# An antibody against the N-terminal strand and helical face of a Bacillus regulator

The most distinctive residue of this site was the methionine at the very start of the target, a flexible, oily side chain at the tip of a short strand. The target was a Bacillus helix-turn-helix transcriptional regulator, possibly just one domain of it, and the binder was an antibody Fv. Nothing was tested at the bench: the structures and all effects on binding were a model's predictions.

The target: MEIDLSNLSLGEKLRLKRRLGNLSQVQLCLELGLSHTDVPVISQIENGHIEKLPKKFVEPINKYLDIKE

The starting antibody: VH: QVQLQESGPGLVKPSETLSLTCTVSGGSIDDGGTGWGWIRQPPGKGLEWIGSILLIGIAYYNPSLKSRVTISVDTSKNQFSLKMNSMTAADTAVYYCARQDIELLSPGFRVSITPFDYWGQGTLVTVSS VL: QSALTQPPSVSGAPGQRVAISCTGSSANIRKGDNVHWYQQLPRTAPKLLIYGNDKRPSGVPDRFSGSQSGTSASLVITGLQPEDEADYFCQSDDSSVNMLVFGTGTKVTVL

Folding the sequences together gives this model.
């Protein structure tokens, strides 16, 4: 069965792709070219606690999620 | 290796709510690439899919049951649960929890789910008037 | 709700071949869809027997095979054994409503 999840929030999409890739949040930061000190911000993004993505994270996350903006 | 075990009451009164829990052992409920489902089987009858939940807490339900079913996950207890409201005699069945594969399809955030590769032993729930 | 149609029962002597059909509509089983099969031994939970039409999980004997054509799928058991006496269910989906659908089930009796 194929399910379309394109209407998920940004944070939900980030968590979904990270989890399906079997990555911790630390490993995601490293894959994005970010620092392990950015993990708290990644966690806030995934949990929906940030409505506007901080500038540092915009391109790495959009590229990771394959979002064309 | 991965094992699933259903728990909950075996007897429910008509109109009341069924609550079942599935405990996962030998693996993490929060691992990549898996979903978690509930399936039921009335005595002597076939299998009916109730619903499934993805690792991130997104649930999909059988349309005929959707209005009265909720599936949830408690990662701290390595468990997922079924809540079914407004039980009737027609809901008497063996209830199974099961694990299923999930794969992300590119592009567009689509997922493919199935098959159910590990099943619990099942628990009989009787709705008695 | 839709279900996949299976014969209620089939039977065979030890060593014989039996086949179980699984028939859907164009919404359930189409050319290229994946069909799965489950074995349910008496008083036990179902067990995955065949997945992706024709693939066997580790530990499933090669006397079990599956195929899919058109709006139908088939499970074949060759060299029928007494321990194969069980209920067999096919499973696919209904793409029109995003639900998982099981077949009506087939009891295999070993004579």
């Amino acid at each position: 069965m194929e399910i379309d999840l394109s209407n998920l929030s940004l944070g939900e999409k980030l968590r979904l792709k990270r989890r399906l890739g079997n990555l911790s949040q630390v490993q995601l930061c490293l894959e994005l070219g970010l620092s392990h000190t950015d993990v708290p911000v990644i966690s806030q993004i995934e949990n929906g606690h940030i409505e506007k993505l901080p500038k540092k994270f915009v391109e790495p996350i959009n590229k990771y999620l394959d979002i064309k903006e | 290796q991965v094992q699933l075990q259903e728990s909950g009451p075996g007897l429910v009164k008509p109109s009341e709510t069924l609550s079942l829990t599935c405990t996962v052992s030998g693996g993490s409920i929060d691992d990549g690439g898996t979903g978690w489902g509930w399936i039921r089987q009335p005595p002597g009858k076939g299998l009916e899919w109730i619903g499934s939940i993805l690792l991130i807490g997104i649930a999909y339900y059988n349309p005929s049951l959707k209005s009265r079913v909720t599936i949830s996950v408690d990662t701290s207890k390595n468990q997922f649960s079924l809540k079914m409201n407004s039980m009737t005699a027609a809901d008497t069945a063996v209830y199974y929890c099961a694990r299923q594969d999930i794969e992300l399809l590119s592009p567009g955030f689509r997922v493919s789910i199935t098959p159910f590769d590990y099943w619990g032993q099942g628990t009989l729930v009787t709705v008695s008037s | 709700q839709s279900a996949l149609t299976q014969p209620p029962s089939v039977s065979g002597a030890p060593g014989q071949r039996v086949a179980i059909s699984c028939t859907g509509s164009s919404a359930n089983i189409r050319k290229g869809d994946n069909v799965h099969w489950y074995q349910q031994l008496p008083r036990t939970a179902p067990k995955l027997l065949i997945y992706g039409n024709d693939k066997r999980p580790s530990g499933v004997p090669d006397r079990f095979s599956g195929s899919q054509s058109g709006t139908s799928a088939s499970l074949v058991i060759t060299g029928l054994q007494p321990e194969d006496e069980a209920d067999y269910f096919c499973q696919s989906d209904d793409s029109s409503v995003n639900m998982l659908v099981f077949g009506t089930g087939t009891k295999v009796t070993v004579l």

Numbering runs sequentially along each chain. Antibody residues are marked VH or VL, and unmarked residues belong to the target.

At the start, CDR-H3 lay along the target's strand, with VH Ile113, VH Val111 and VH Phe109 forming backbone hydrogen bonds to Met1, Ile3 and Leu5. CDR-H1 and CDR-H2 met the helical stretch around Leu16 and Arg19, and CDR-L3 touched Met1. Each mutant was compared with the best design so far, called the reference.

## The strand and the helical face

The first mutant had phenylalanine in place of VH Gly32, arginine in place of VH Tyr60 and lysine in place of VH Arg110. Predicted binding was essentially unchanged, and the reference stayed. The lysine still lay against Asp4 but lost the salt bridge to Glu2. The phenylalanine reached Arg15, and the new arginine touched Met1 as well as Ile3, so gains may have offset losses.

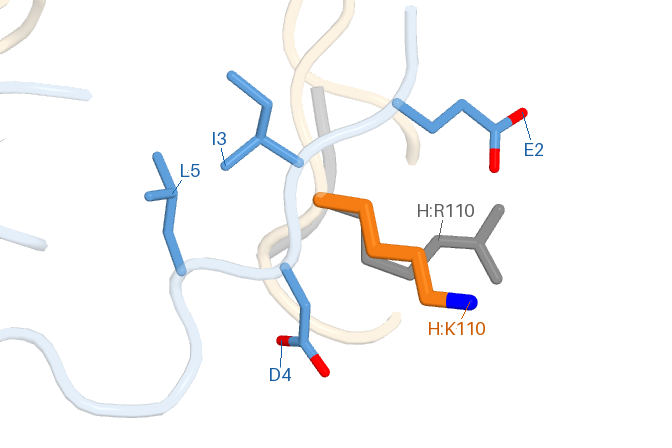
Lysine in place of VH Arg110 near Glu2 and Asp4, with the old side chain gray, the new one orange and the target's residues blue. The close-ups each come from a single predicted structure, whose polar contacts are dashed; the discussion ignores those that don't recur across predictions.

Next came glutamate in place of VH Asp30, threonine in place of VH Gly108 and isoleucine in place of VH Phe109. Predicted binding was reduced, and no reliable complex emerged. The aspartate had paired with Arg19, and the phenyl ring had rested against Lys13, Leu16 and Leu65. A shorter, branched side chain might have filled that space poorly, though any of the edits could have been responsible.

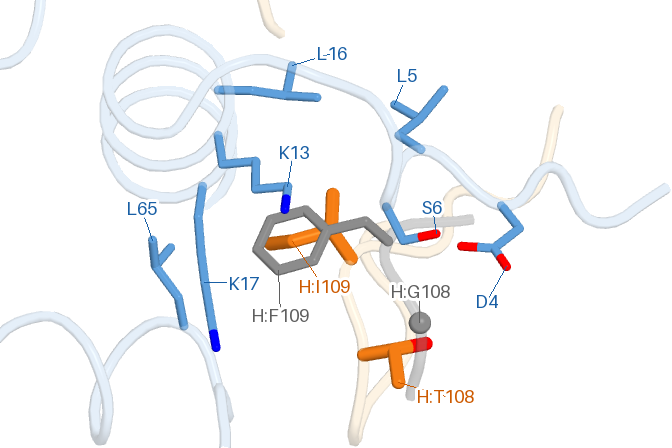
Isoleucine in place of VH Phe109 and threonine in place of VH Gly108, with Leu5, Lys13, Leu16 and Leu65.

With serine in place of VH Ile56, arginine in place of VH Phe109 and leucine in place of VH Thr114, predicted binding was greatly reduced. The antibody could not be placed with confidence. Serine probably offered too little to cover Arg15 and Leu16, while arginine would have brought positive charge into a greasy pocket bordered by lysines.

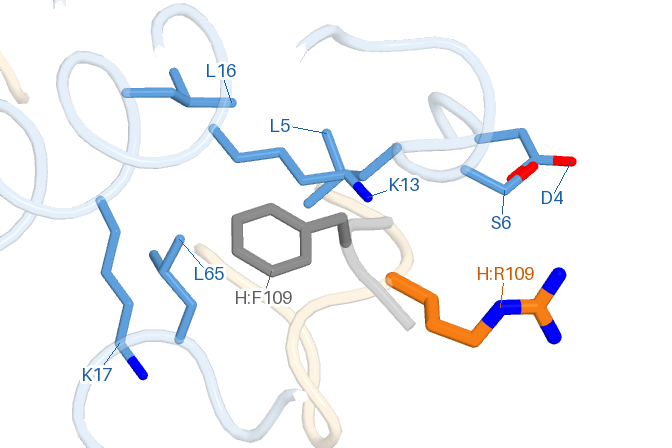
Arginine in place of VH Phe109, with Lys13, Leu16, Lys17 and Leu65.

Leucine in place of VH Ile56, methionine in place of VH Ile58 and glutamine in place of VL Asn98 improved predicted binding, and this mutant became the reference. The leucine kept Arg15 and Leu16, the methionine shifted contact from Leu8 to Leu5, and the longer glutamine settled against Met1. VH Leu55 also gained Leu16. CDR-H2 may have fitted the hydrophobic surface better, but the edits' contributions could not be separated.

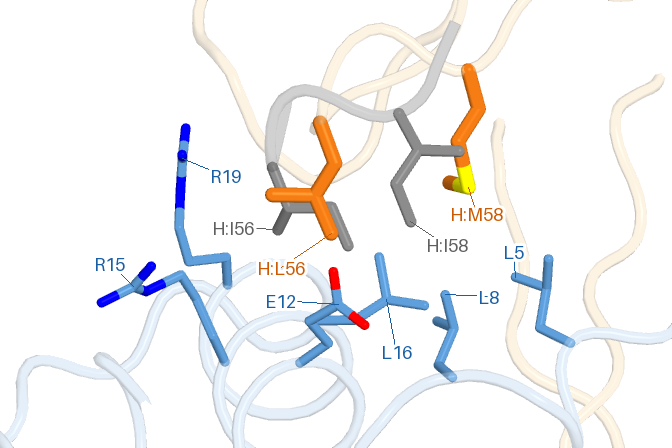
Leucine in place of VH Ile56 and methionine in place of VH Ile58, with Leu5, Leu8, Arg15 and Leu16.

The following mutant carried glutamate in place of VH Gly33, phenylalanine in place of VH Leu56 and lysine in place of VL Leu100. It reduced predicted binding and left the docking uncertain. A rigid ring may have been too bulky beside Arg15 and Leu16, or a charged lysine a poor neighbor for Met1.

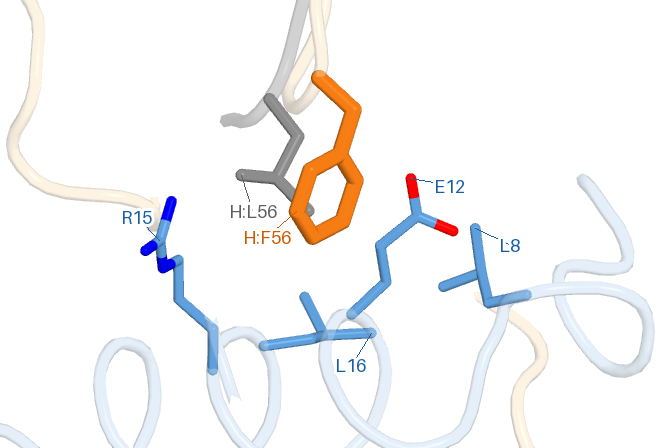
Phenylalanine in place of VH Leu56, with Arg15 and Leu16.

Threonine in place of VH Asp31, leucine in place of VH Met58 and lysine in place of VH Ser106 left predicted binding about the same, and were not kept. Leucine took over the contact with Leu5, and threonine, like the aspartate, only grazed Asn22. The lysine came close to Lys17, a meeting of like charges with no evident net cost.

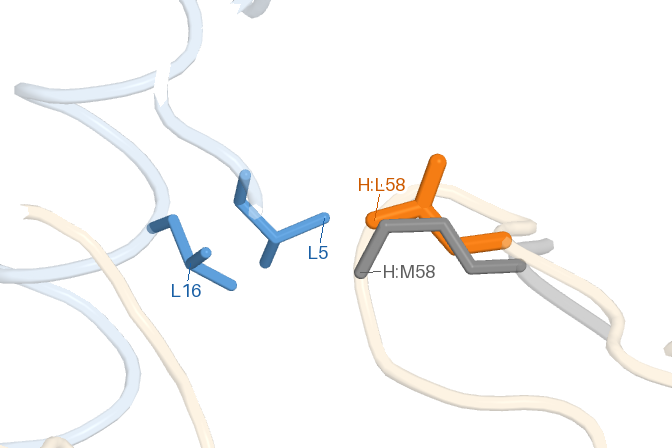
Leucine in place of VH Met58, with Leu5 and Leu16.

Tyrosine in place of VH Phe109, phenylalanine in place of VH Ile113 and tyrosine in place of VL Asp93 greatly reduced predicted binding. No dependable pose was found. The original residues had held the Leu16 pocket, Ile3 and Met1, respectively. All the replacements were larger, so crowding was a plausible cause, as was burying a hydroxyl in the pocket.

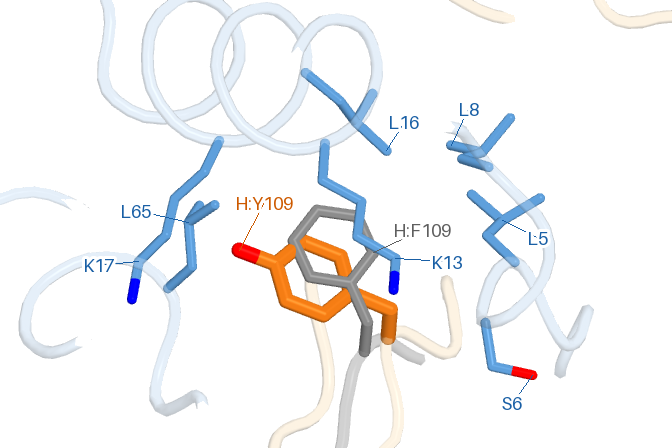
Tyrosine in place of VH Phe109, with Leu5, Lys13, Leu16 and Lys17.

## The rim of the site

Another mutant combined proline in place of VH Gly33, isoleucine in place of VH Leu54 and isoleucine in place of VH Thr114. Predicted binding was reduced. Yet the proline gained contact with Leu20, VL Asp93 hydrogen-bonded to the Met1 backbone, and neither isoleucine steadily touched the target. The contacts did not explain the loss, although proline might have strained CDR-H1.

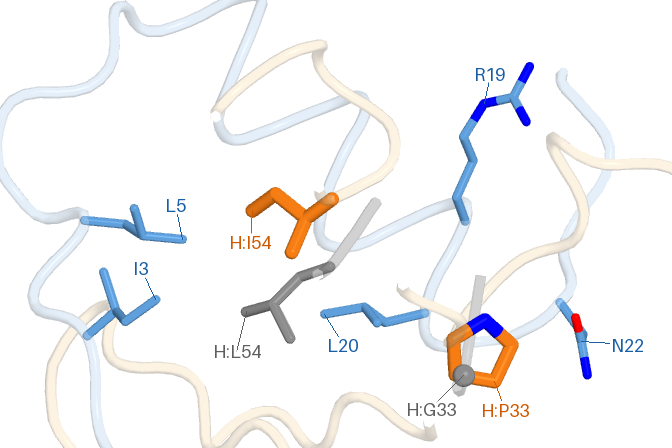
Proline in place of VH Gly33 and isoleucine in place of VH Leu54, with Ile3, Arg19, Leu20 and Asn22.

Isoleucine in place of VH Leu54 returned, alongside isoleucine in place of VH Met58 and lysine in place of VH Ser112. Predicted binding was roughly unchanged, so the reference stood. VH Ile58 merely brushed Leu5 and Leu8, and the lysine hardly engaged Met1 or Glu2. VH Leu55 lost Leu20 and VH Val111 lost its packing against Ile3, suggesting some tolerance for looser contact.

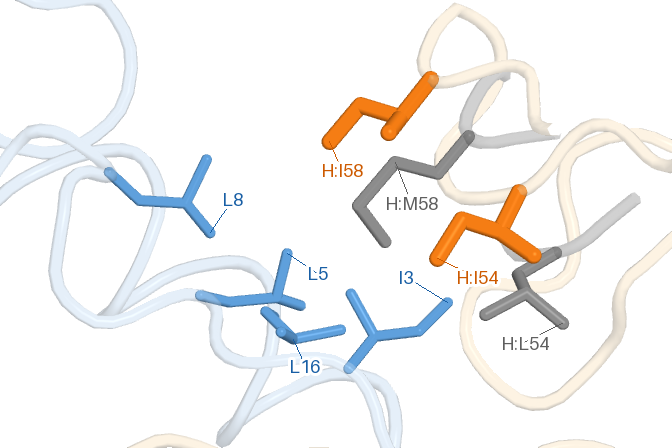
Isoleucine in place of both VH Met58 and VH Leu54, with Ile3, Leu5, Leu8 and Leu16.

Proline in place of VL Asn34, on its own, made no real difference to predicted binding and was set aside. Neither residue at this CDR-L1 position had a lasting contact with the target. VL Gln98 slipped off Met1, apparently at little cost.

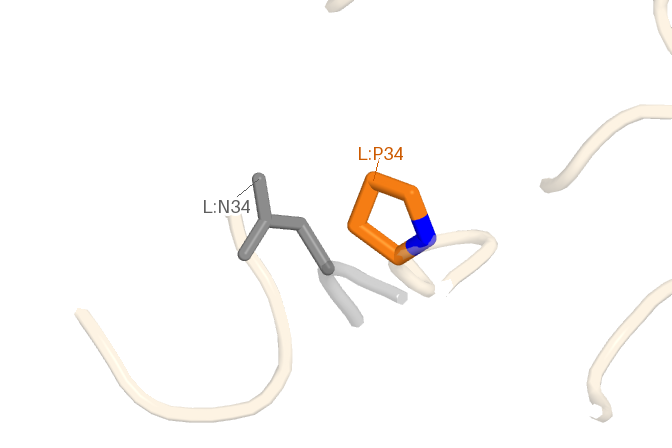
Proline in place of VL Asn34, with no target residue near enough to be drawn.

## CDR-H3 along the strand

A single edit, lysine in place of VH Ile113, greatly reduced predicted binding. The isoleucine had bonded to the Met1 backbone while covering Ile3, and with lysine there was no trustworthy pose. Lysine has the same backbone groups, so the side chain was the likely cause: it is charged, and it lacks the beta branching that favors a strand.

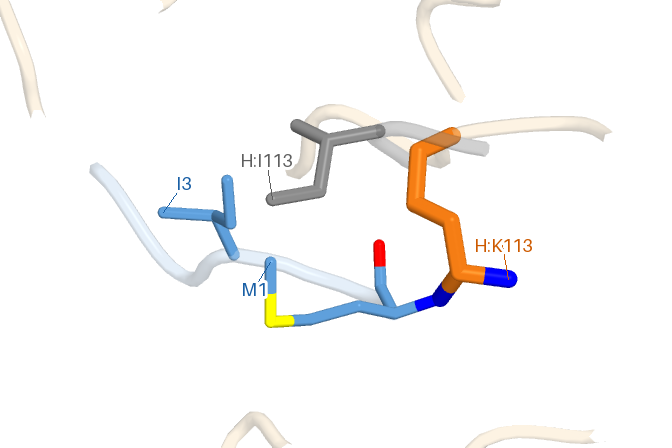
Lysine in place of VH Ile113, with Met1 and Ile3.

Another single edit, isoleucine in place of VH Val111, improved predicted binding and gave a new reference. The backbone bond to Ile3 and the packing against Ile3 and Leu5 persisted, while VH Met58 let go of Leu5. Isoleucine keeps valine's beta branching and adds a carbon, so it probably filled the same hydrophobic space more completely.

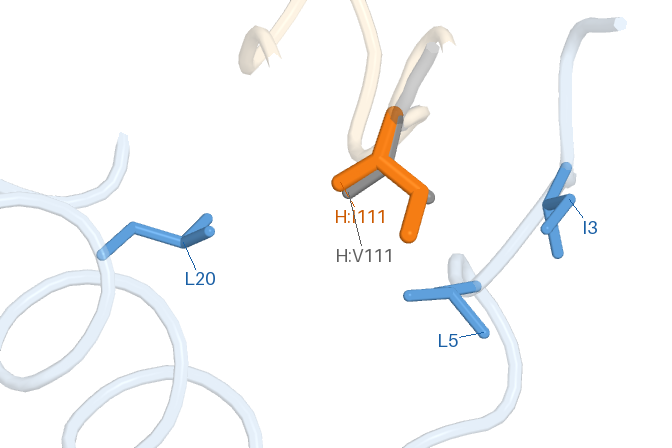
Isoleucine in place of VH Val111, with Ile3, Leu5 and Leu20.

When serine went in place of VH Asp31, leucine in place of VH Phe109 and aspartate in place of VH Arg110, predicted binding was sharply reduced. The pose became unreliable. In the reference, these positions had bonded to Asn22, filled the Leu16 pocket and paired with Glu2. An aspartate facing Glu2 and Asp4 would probably have been repelled, and leucine may have underfilled the pocket.

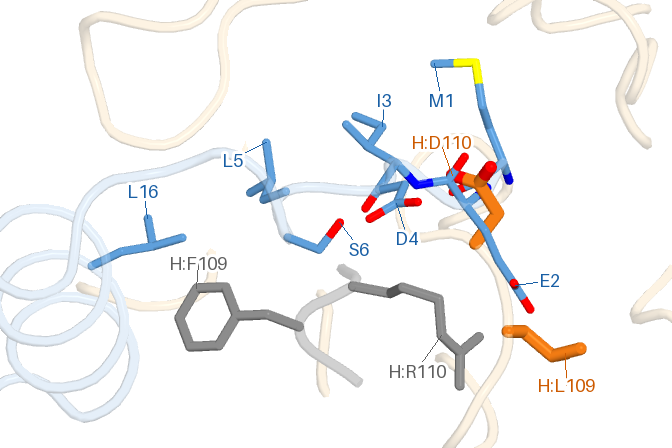
Leucine in place of VH Phe109 and aspartate in place of VH Arg110, laid onto the earlier design's pose, with Glu2, Asp4, Leu5 and Leu16.

Tyrosine in place of VH Thr34, leucine in place of VH Ser112 and asparagine in place of VH Thr114 improved predicted binding, and all were carried forward. The leucine only skimmed Met1 and Glu2, as serine had, and the other two made no persistent target contact. VH Ile113 gained packing against Met1. The benefit may have come indirectly through loop shape, but the contacts left it largely unexplained.

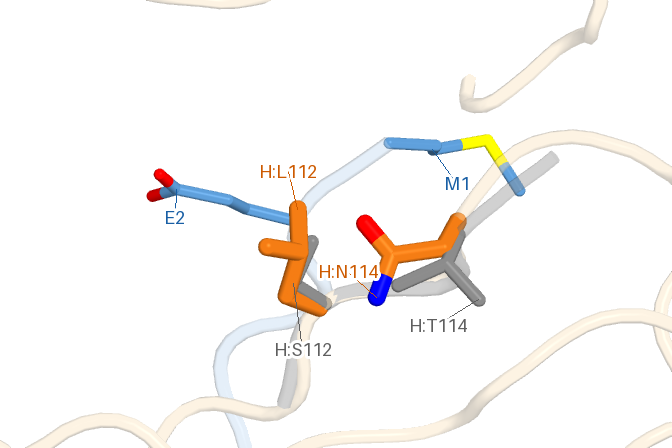
Leucine in place of VH Ser112 and asparagine in place of VH Thr114, with Met1 and Glu2.

## Around Arg19, Asn22 and Ile3

The next mutant had isoleucine in place of VH Leu54, valine in place of VH Leu55 and phenylalanine in place of VH Tyr60. Predicted binding improved, making it the reference. Phenylalanine kept Ile3 without the polar hydroxyl, and framework VH Trp49 reached Met1. However, valine held only Arg19, giving up Leu16 and Leu20, while VH Ile102 lost Leu20 and VH Ile113 lost its packing against Met1. The source of the gain was unclear, and VH Ile54, which only grazed Leu16, had already appeared in mutants that did not improve.

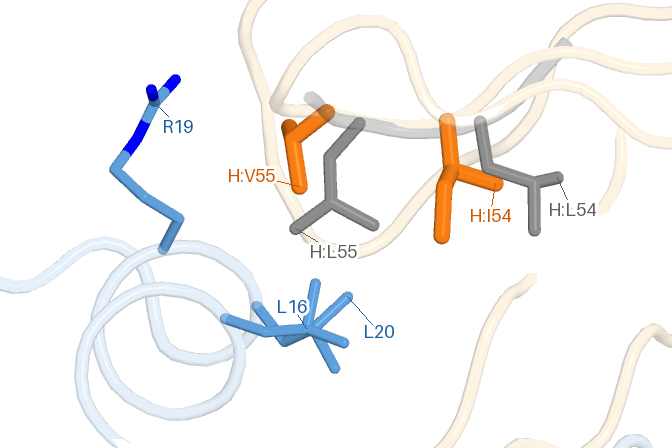
Valine in place of VH Leu55 and isoleucine in place of VH Leu54, with Leu16, Arg19 and Leu20.

Glycine in place of VH Asp30, valine in place of VH Gly32 and tyrosine in place of VH Leu105 caused a large reduction in predicted binding. The salt bridge to Arg19 gave way to a backbone hydrogen bond. Valine lay against Arg19 and Leu20, but CDR-H1's bonds to Asn22 vanished. The tyrosine scarcely reached Glu2, and CDR-H2 loosened from Arg15 and Arg19. The new packing seemingly could not replace the polar network.

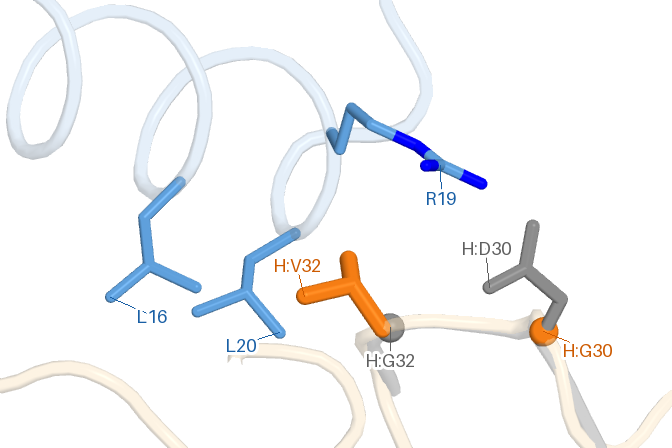
Valine in place of VH Gly32 and glycine in place of VH Asp30, with the old binder laid onto the new pose beside Leu16, Arg19 and Leu20.

With leucine in place of VH Phe60, serine in place of VH Leu104 and leucine in place of VH Arg110, predicted binding was reduced. The leucines kept Ile3 and Asp4, respectively, but the Glu2 salt bridge was gone. Serine gave up Lys17 and most of the contact with Leu20, and VH Phe109 shifted from Leu16 toward Ser6 and Leu65. Since that salt bridge had been lost before without net harm, weaker packing on the helix may have mattered more.

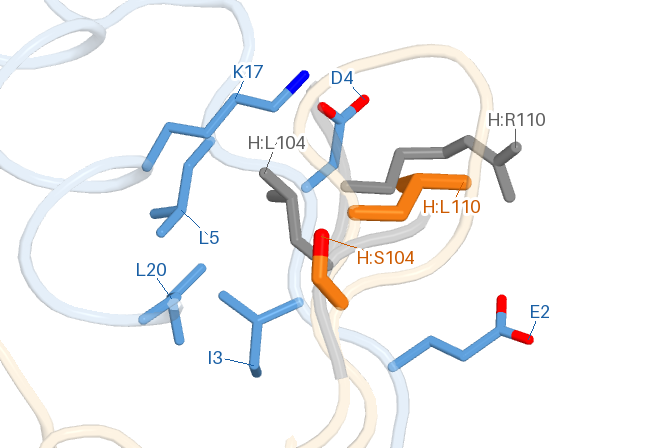
Leucine in place of VH Arg110 and serine in place of VH Leu104, with Glu2, Asp4, Lys17 and Leu20.

Asparagine in place of both VH Asp31 and VH Gly33, with glutamine in place of VL Leu100, left predicted binding essentially unchanged and did not displace the reference. Both asparagines hydrogen-bonded to Asn22, VH Asn33 also bonded to the Leu20 backbone, and glutamine kept Met1. Hydrogen bonds at an exposed edge compete with water, which may explain why they added so little.

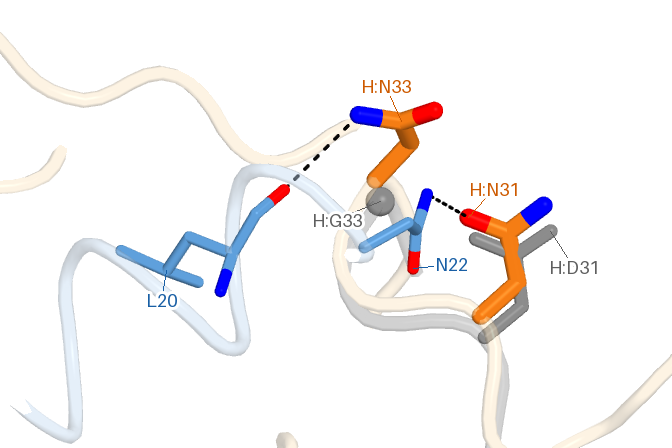
Asparagine in place of both VH Gly33 and VH Asp31, with Leu20 and Asn22.

## What the site asks of a binder

The best design was the reference established by VH Ile54, VH Val55 and VH Phe60. It also retained VH Tyr34, VH Leu56, VH Met58, VH Ile111, VH Leu112, VH Asn114 and VL Gln98. Its modelled interface was confident, and its predicted binding was greatly improved over the start.

Its sequence: VH: QVQLQESGPGLVKPSETLSLTCTVSGGSIDDGGYGWGWIRQPPGKGLEWIGSIIVLGMAFYNPSLKSRVTISVDTSKNQFSLKMNSMTAADTAVYYCARQDIELLSPGFRILINPFDYWGQGTLVTVSS VL: QSALTQPPSVSGAPGQRVAISCTGSSANIRKGDNVHWYQQLPRTAPKLLIYGNDKRPSGVPDRFSGSQSGTSASLVITGLQPEDEADYFCQSDDSSVQMLVFGTGTKVTVL

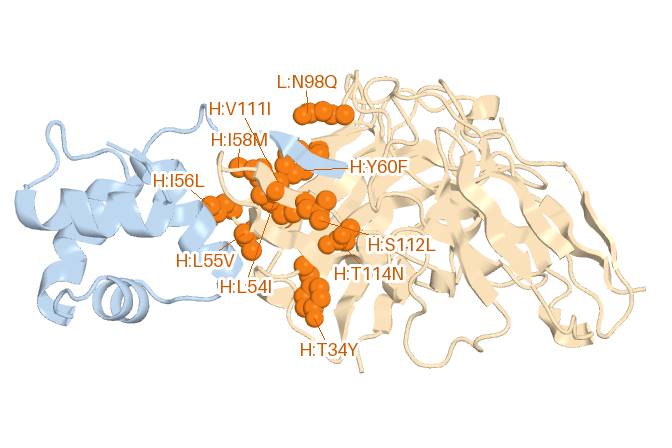
The whole final complex, with the target pale blue, the binder pale orange and side chains that differ from the start as orange spheres.

The predictions favored a CDR-H3 that paired backbone to backbone with Met1, Ile3 and Leu5 and covered that strand with branched hydrophobic side chains. The clearest evidence came from single edits: isoleucine outperformed valine at VH 111 and far outperformed lysine at VH 113. Phenylalanine at VH 109 appeared to suit the pocket among Leu5, Lys13, Leu16 and Lys17. Every mutant replacing it fared worse, though each carried other edits.

Around that core, the predictions favored medium-sized hydrophobic residues at VH 56, VH 58 and VH 104 against the helix, and a phenyl ring at VH 60 over Ile3. They leaned toward aspartate at VH 30 for Arg19, a hydrogen-bonding partner for Asn22, and a positive residue at VH 110 near Glu2 and Asp4. They argued against charge on the hydrophobic core, acid facing the acidic strand, and extra bulk in snug positions, and gave little reward for additional hydrogen bonds at the rim.